The problem at this site is one of mixed chemistry. A small nonpolar patch, partly aromatic, sits among arginines whose positive charges want partners, while nearby glycine-rich loops offer backbone but almost no side chain to hold. A binder has to bury something greasy, answer the charge, and still fit closely against those loops.

The target was a putative PemK from Actinomycetes; proteins of this family are typically RNA-cutting toxins of bacterial toxin-antitoxin systems. The binder was a nanobody, numbered here sequentially along the chain, not by an antibody scheme. Every structure and every outcome in this account was computed; nobody measured binding.

The target sequence: MIRGAVYRVDLGEARRGHEQRSRRYGLVLSPTDMAWSVATIVPTSTRAQPAVFRPEIELGGVPTRFLVDQLRSIDVRFLHGEPAYFLHREEFEEVEVAVSRYLGL

The starting nanobody: QVQLVESGGGLVQAGGSLRLSCAASGYDSRLYENGWYRQAPGKERELVAGISSSGGYTYYADSVKGRFTISRDNAKNTVYLQMNSLKPEDTAVYYCAAERLFSEDEFYWGQGTQVTVSS

Computed backbone of the complex, before any changes:
Amino acid sequence: MIRGAVYRVDLGEARRGHEQRSRRYGLVLSPTDMAWSVATIVPTSTRAQPAVFRPEIELGGVPTRFLVDQLRSIDVRFLHGEPAYFLHREEFEEVEVAVSRYLGL
Amino acid sequence: QVQLVESGGGLVQAGGSLRLSCAASGYDSRLYENGWYRQAPGKERELVAGISSSGGYTYYADSVKGRFTISRDNAKNTVYLQMNSLKPEDTAVYYCAAERLFSEDEFYWGQGTQVTVSS
Repeated sequence: MIRGAVYRVDLGEARRGHEQRSRRYGLVLSPTDMAWSVATIVPTSTRAQPAVFRPEIELGGVPTRFLVDQLRSIDVRFLHGEPAYFLHREEFEEVEVAVSRYLGL
Repeated sequence: QVQLVESGGGLVQAGGSLRLSCAASGYDSRLYENGWYRQAPGKERELVAGISSSGGYTYYADSVKGRFTISRDNAKNTVYLQMNSLKPEDTAVYYCAAERLFSEDEFYWGQGTQVTVSS
């Protein structure tokens, strides 16, 4: 798992209609190249309510909120496929600042 | 506007092969993942195979692993499903799908193509 990359993630949410896989994504914050079964992520959403702790960044032209308030660690088996997007340095820094502020760091 | 048109379905004997094609238009292939789904009579539509926007990652339902191969040619804006070692239980209408990356709501279907596998 690559720090700063956005992956498709299975968050265990109910699927709609004929869906067989999650349409959710997560930004990996945990260090790259750790031989660990767990990754720490910030989930993304195109549906979530706006908040000051939810930076909005365009991913492939889609305005997407980073749900800092839902920061979590998950089994890497729930991160699916290849990285779908790599945040640019400025974009990643925006999320890092939001995480730091939210956690009081 | 996104359009997906399947072709290549038909009648085939068990153990045979078919190759399905999905001609896509109206979108930048780098922004979409593609997949094949199928629906047998009286059953829910189920995922068969999926492929990332780059083509670098593929995934398959357990029931088709080792028999089916998804691929894409982004220059032709076409997605393929190679189906080998076909079984009667593979009989279904097969649908091409496109999913906009990152969006929870943007998902498109083709019209479907019938695959019938006789015993």

In the starting model, the binder's Phe102, in CDR3, sat in the nonpolar patch formed by target Val6, Tyr25, Leu59, Ala84 and Tyr85. Around it, binder Glu33, Glu99, Glu104 and Asp105 faced target arginines, and CDR2 reached toward target Gly81 and Glu82.

The first step was F107T, near the end of CDR3, and predicted affinity increased. Phe107 had packed on target Arg23; Thr107 hydrogen-bonded to it instead. A likely reason is that a small polar side chain suits a charged arginine better than an aromatic ring does here. The gain came even though binder Glu99 lost its salt bridge with target Arg8. F107T was carried forward.

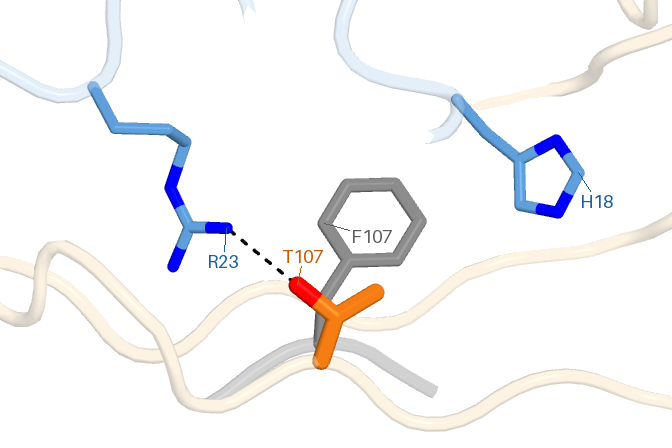
F107T beside target His18 and Arg23, with the old side chain in gray, the new one in orange and the target's residues in blue. Dashes in these pictures mark polar contacts in a single prediction; the text goes by what most predictions agree on, which may be fewer bonds.

The next step was E33D, in CDR1, and the edited design was superior by the score. Glu33 had bridged target Arg8 and Arg21; the shorter Asp33 kept only Arg8. Elsewhere, the backbone of binder Phe102 gained a hydrogen bond to target Tyr25, and binder Tyr37 and Trp109 now packed on target Gln20. Perhaps the shorter acid allowed a better overall fit, since the direct contacts at position 33 had shrunk. E33D joined F107T in the best design so far.

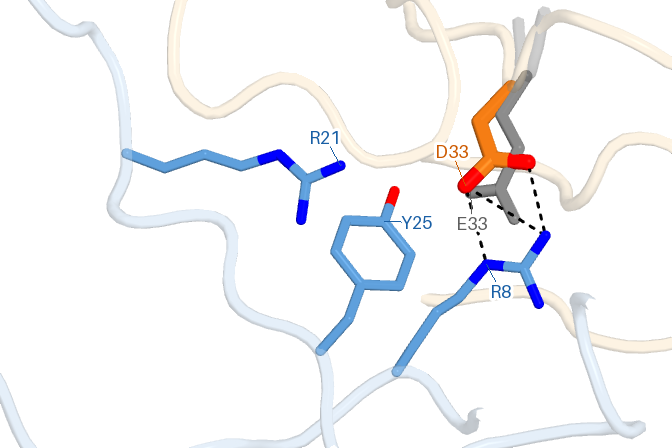
E33D with target Arg8, Arg21 and Tyr25.

Then came L31Y, also in CDR1. Predicted affinity was essentially unchanged, and the best design so far stayed in place. Leu31 had only brushed target Gly60, and Tyr31 did no more. Binder Glu99 picked up a salt bridge with target Arg23, but the score did not reflect it.

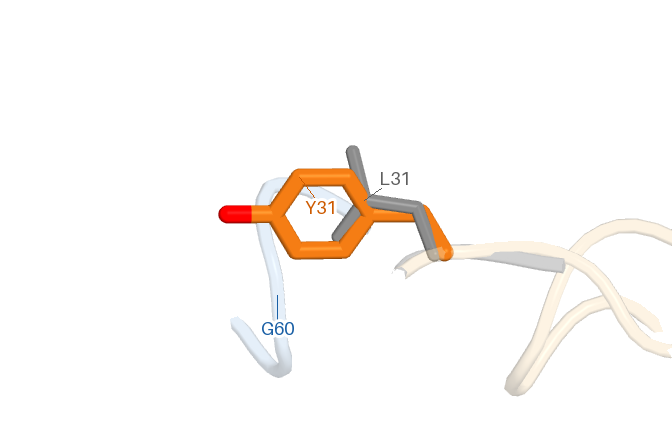
L31Y near target Gly60.

The following step, G56T, was in CDR2, and it scored level with the best design so far, which was kept. Gly56 had made only slight contact with target Glu82, whereas Thr56 hydrogen-bonded to it. On paper that is a gain, yet it brought no predicted benefit, and the contacts don't say why.

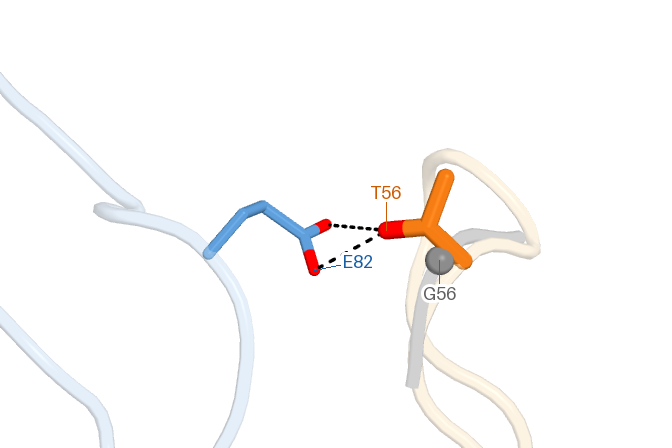
G56T beside target Glu82.

A double edit followed, Y57N/E104K, in CDR2 and CDR3. Predicted affinity decreased sharply, and both edits were dropped. Tyr57 had packed on target His80 and Gly81 and hydrogen-bonded to His80. Glu104 had held a salt bridge with target Arg24 and hydrogen bonds to Ser45, Thr46 and Arg47. The edited design gave no reliable placement, so there were no new contacts to read. Putting a positive lysine among arginines probably hurt, but the two edits were not separated.

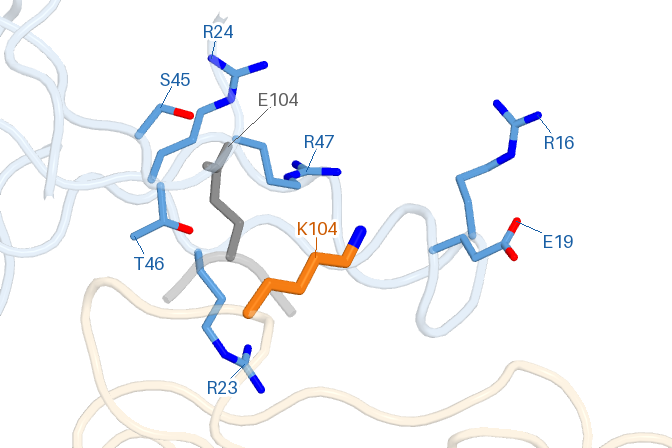
E104K among target Arg16, Glu19, Arg23, Arg24, Ser45, Thr46 and Arg47.

R100N, in CDR3, was the next step, and it was far inferior by the score, so Arg100 stayed. The side chain of Arg100 had hydrogen-bonded to the backbone of target Gly60 and packed on Val62. Asparagine is much shorter and probably could not do both jobs, though the model offered no trustworthy pose to confirm it.

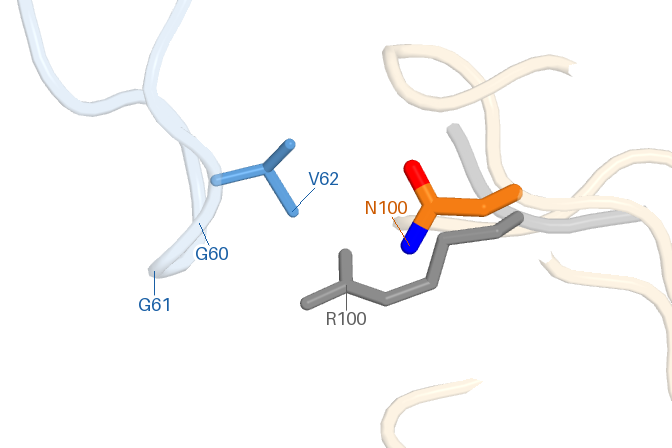
R100N with target Gly60, Gly61 and Val62.

One residue along, L101E sent predicted affinity down by a wide margin, and the edit was rejected. Leu101 had touched target Arg8, Tyr25 and Val62 only lightly. Those light contacts don't account for so large a loss, and the edited complex could not be placed with confidence.

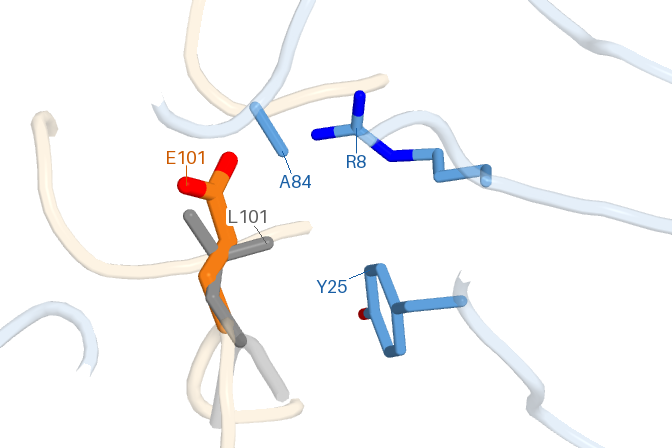
L101E laid onto the earlier design's pose, with target Arg8, Tyr25 and Ala84.

The next step paired two CDR2 edits, S52T/Y57T, and predicted affinity increased. Ser52 had hydrogen-bonded to target Glu82; Thr52 kept that bond and also packed on Arg8 and Glu82. Tyr57 had leaned on His80 and Gly81; Thr57 gave up His80, still packed on Gly81, and hydrogen-bonded to Glu82. Two small hydroxyl side chains facing one acid may explain the gain, but neither edit was tested alone, so the credit belongs to the pair. Some contacts were lost elsewhere, including a salt bridge between binder Glu99 and target Arg21. Both edits were carried forward with F107T and E33D.

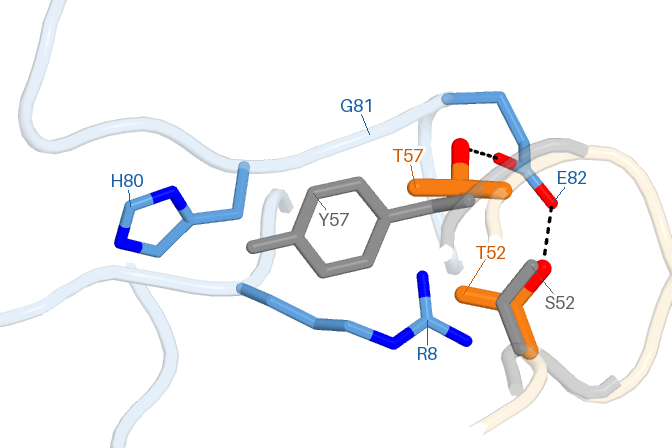
S52T/Y57T with target Arg8, His80, Gly81 and Glu82.

D105N, in CDR3, came next, and its predicted affinity matched that of the best design so far, which did not change. In that design Asp105 had only grazed target Arg23 and Arg47. Asn105 packed on Arg47 but no longer carried a negative charge, and the score registered neither change.

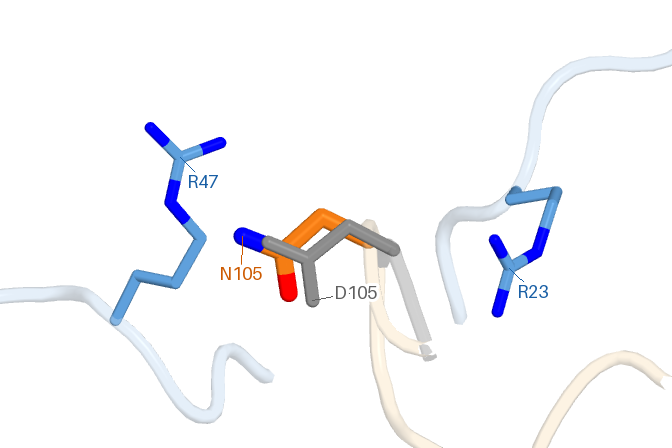
D105N near target Arg23 and Arg47.

Another double edit, Y59R/E104V, spanned CDR2 and CDR3. It was inferior by the score, and neither edit was kept. Tyr59 had packed on target His80; Arg59 formed a salt bridge with target Asp10 instead. At 104, valine kept a backbone hydrogen bond to Thr46 and packing on Arg47, but the glutamate's side-chain hydrogen bonds to Ser45 and Thr46 were gone. Losing those polar contacts is a plausible cause, though the edits were made together and the blame can't be divided.

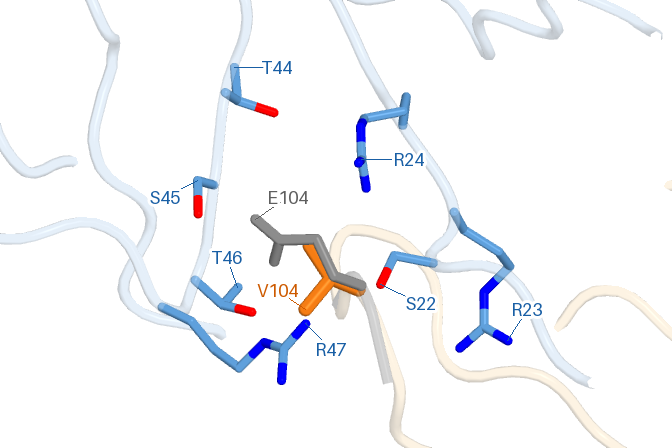
E104V with target Ser22, Arg23, Arg24, Thr44, Ser45, Thr46 and Arg47.

F102K put a charge at the center of the interface, and predicted affinity decreased severely. Phe102 was retained. It had packed on target Val6, Tyr25, Leu59, Ala84 and Tyr85, a largely nonpolar setting. Lysine has no aromatic ring and carries a charge that such a patch would be expected to disfavor. No dependable pose emerged.

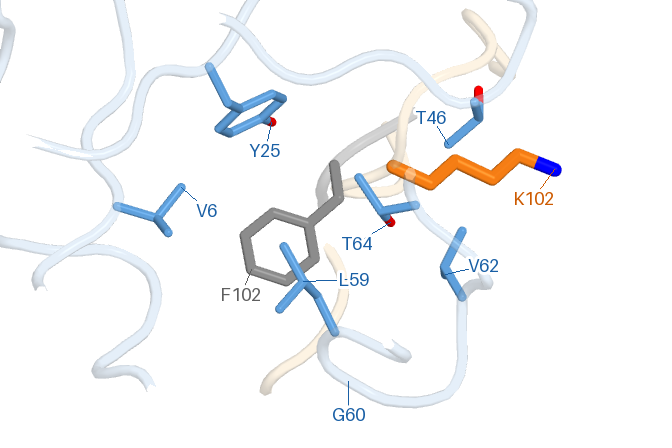
F102K laid onto the earlier design's pose, with target Val6, Tyr25, Thr46, Leu59, Gly60, Val62 and Thr64.

L101Y returned to the neighboring leucine, and it too was far inferior by the score; Leu101 stayed. Tyrosine is uncharged, so charge cannot be the common reason that both replacements failed here. Leucine's slight contacts with Arg8, Tyr25 and Val62 again leave the size of the loss unexplained, and the model gave no firm pose.

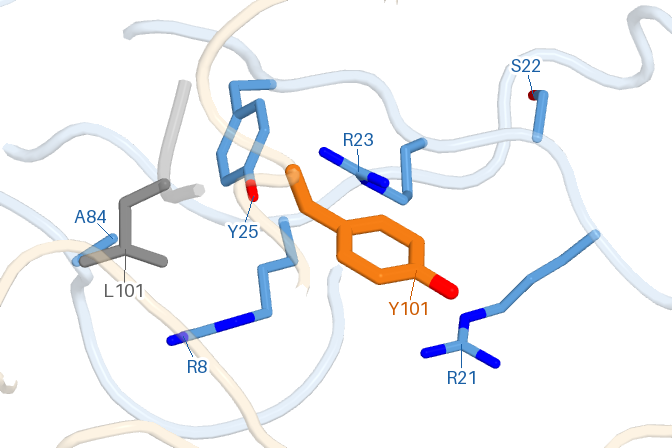
L101Y laid onto the earlier design's pose, with target Arg8, Arg21, Ser22, Arg23, Tyr25 and Ala84.

With L31F, back in CDR1, predicted affinity held steady, and Leu31 was kept. Leu31 packed on target Gly60, and so did Phe31. A new salt bridge between binder Glu99 and target Arg21 came with the edit but made no difference to the ranking.

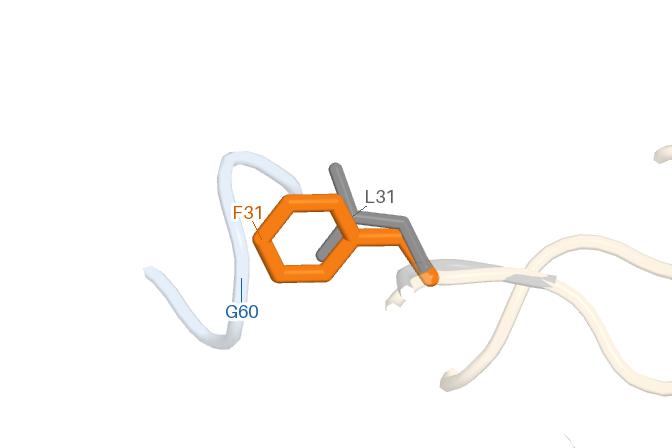
L31F against target Gly60.

E104D, an edit from one acid to another, left predicted affinity about where it was, so Glu104 remained. Asp104 preserved the side-chain hydrogen bonds to target Ser45 and Thr46 and the packing on Ser45 and Arg47, and added a backbone hydrogen bond to Thr46. With the same charge and nearly the same contacts, a similar result is unsurprising.

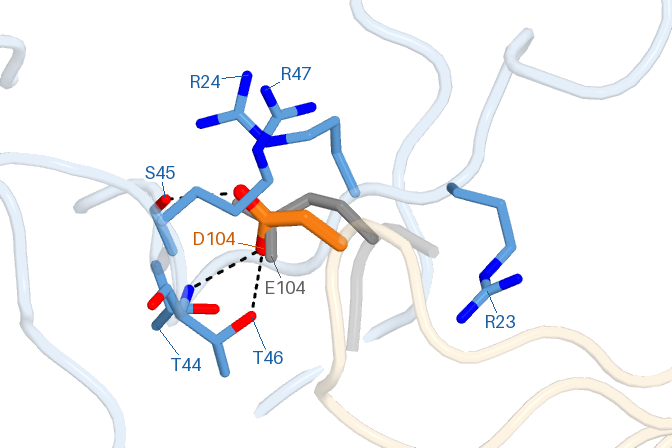
E104D with target Arg23, Arg24, Thr44, Ser45, Thr46 and Arg47.

D105S was also neutral by the score, and the best design so far stood. Ser105, like Asp105, made only faint contact with target Arg23 and Arg47. Binder Leu47 gained packing on target Gln20, without visible benefit.

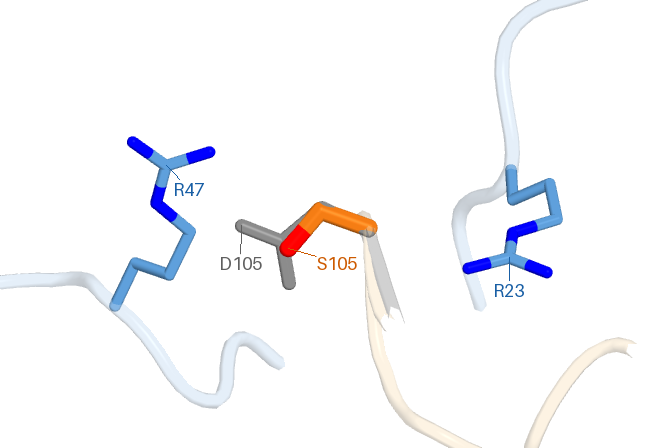
D105S near target Arg23 and Arg47.

At R100F, predicted affinity fell steeply, and the arginine was kept once more. Phe100 still packed on target Val62, but the side-chain hydrogen bond to the backbone of Gly60 was lost. This suggests that nonpolar packing alone cannot replace what Arg100 does.

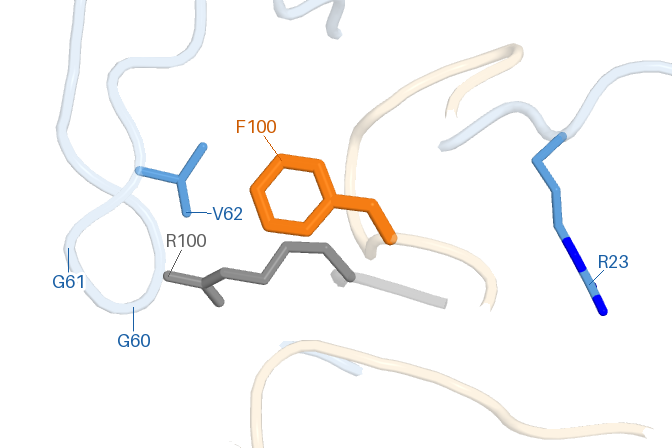
R100F with target Arg23, Gly60, Gly61 and Val62.

G56P, in CDR2, was on a par with the best design so far and was not adopted. Where Gly56 had barely met target Glu82, Pro56 packed on it. As with threonine at this position, more contact brought no predicted gain.

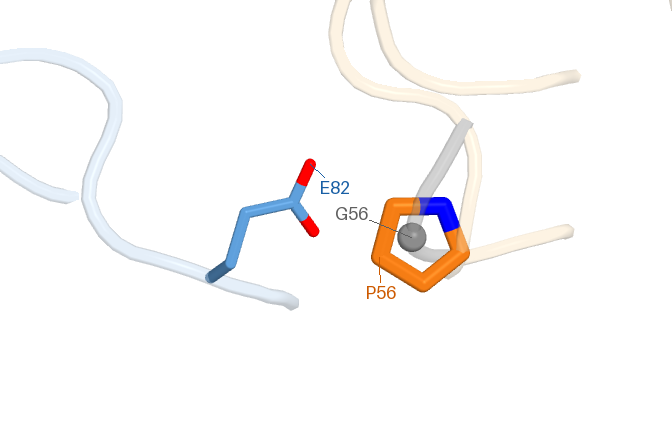
G56P beside target Glu82.

D105L replaced the acid with a nonpolar side chain, and again predicted affinity hardly moved; Asp105 stayed. Leu105 packed on target Ser22 and Arg47, more contact than aspartate had made, but it earned no advantage.

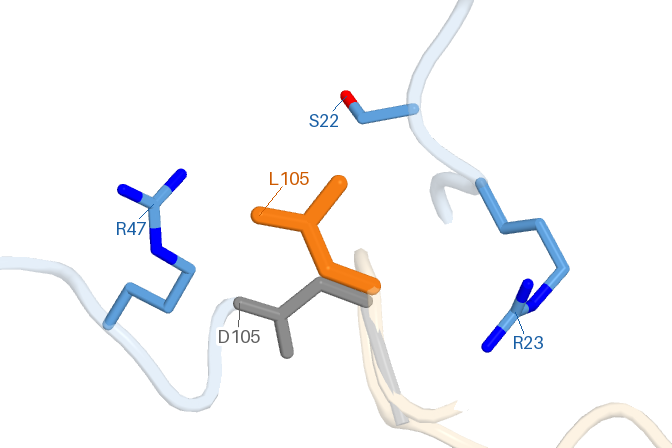
D105L with target Ser22, Arg23 and Arg47.

F102P was far inferior by the score, and Phe102 was kept. Proline is smaller and has no aromatic ring, so it probably could not fill the patch that phenylalanine occupied. As with lysine here, the model settled on no credible pose.

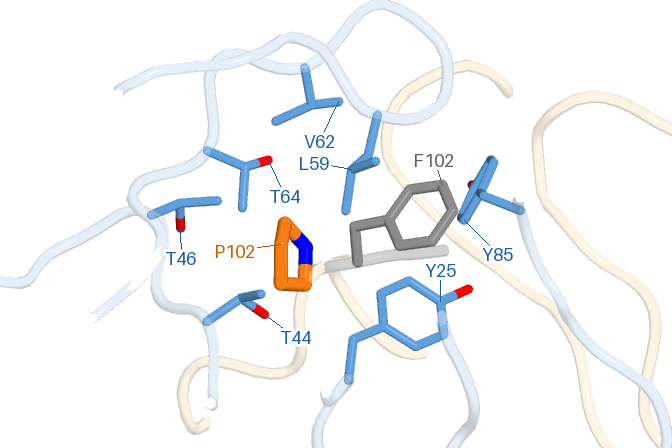
F102P with target Tyr25, Thr44, Thr46, Leu59, Val62, Thr64 and Tyr85.

That was the last step. The overall best design carried F107T, E33D and S52T/Y57T, and its predicted affinity was far above that of the starting nanobody.

The final nanobody: QVQLVESGGGLVQAGGSLRLSCAASGYDSRLYDNGWYRQAPGKERELVAGITSSGGTTYYADSVKGRFTISRDNAKNTVYLQMNSLKPEDTAVYYCAAERLFSEDETYWGQGTQVTVSS

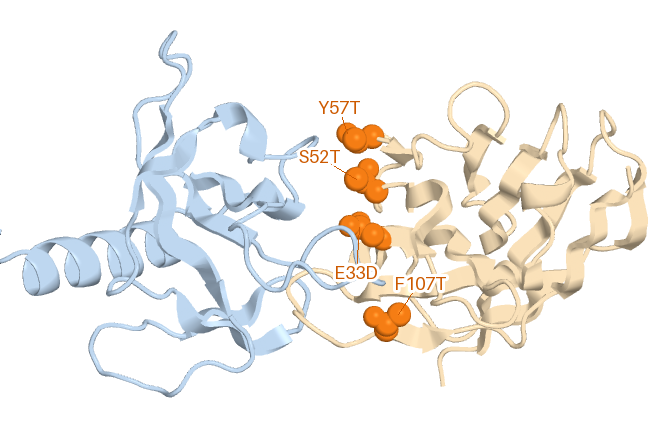
The whole final complex, with the target in pale blue, the binder in pale orange, and the side chains that differ from the start as orange spheres.

So what does this target want from a binder? The predictions favor an aromatic side chain at 102, set in the patch of target Val6, Tyr25, Leu59, Ala84 and Tyr85; lysine and proline both failed there. They favor arginine at 100, which reaches the backbone of Gly60 while packing on Val62; neither asparagine nor phenylalanine could stand in for it. Leucine at 101 should be left alone, although its contacts don't show why.

Around that core, the predictions favor small or short polar side chains: threonine at 107 facing Arg23, aspartate at 33 facing Arg8, and threonines at 52 and 57 facing Glu82, the last two supported only as a pair. At 104, either acid served beside Ser45, Thr46 and Arg47. Lysine and valine there belonged to losing designs, but each came with a second edit, so the case against them is suggestive, not settled.

Positions 31, 56 and 105 tolerated every change tried, which makes them poor places to look for predicted affinity but possible places to adjust other properties. The broader caution is that an added contact, even a salt bridge or a hydrogen bond, was no guarantee of a better prediction.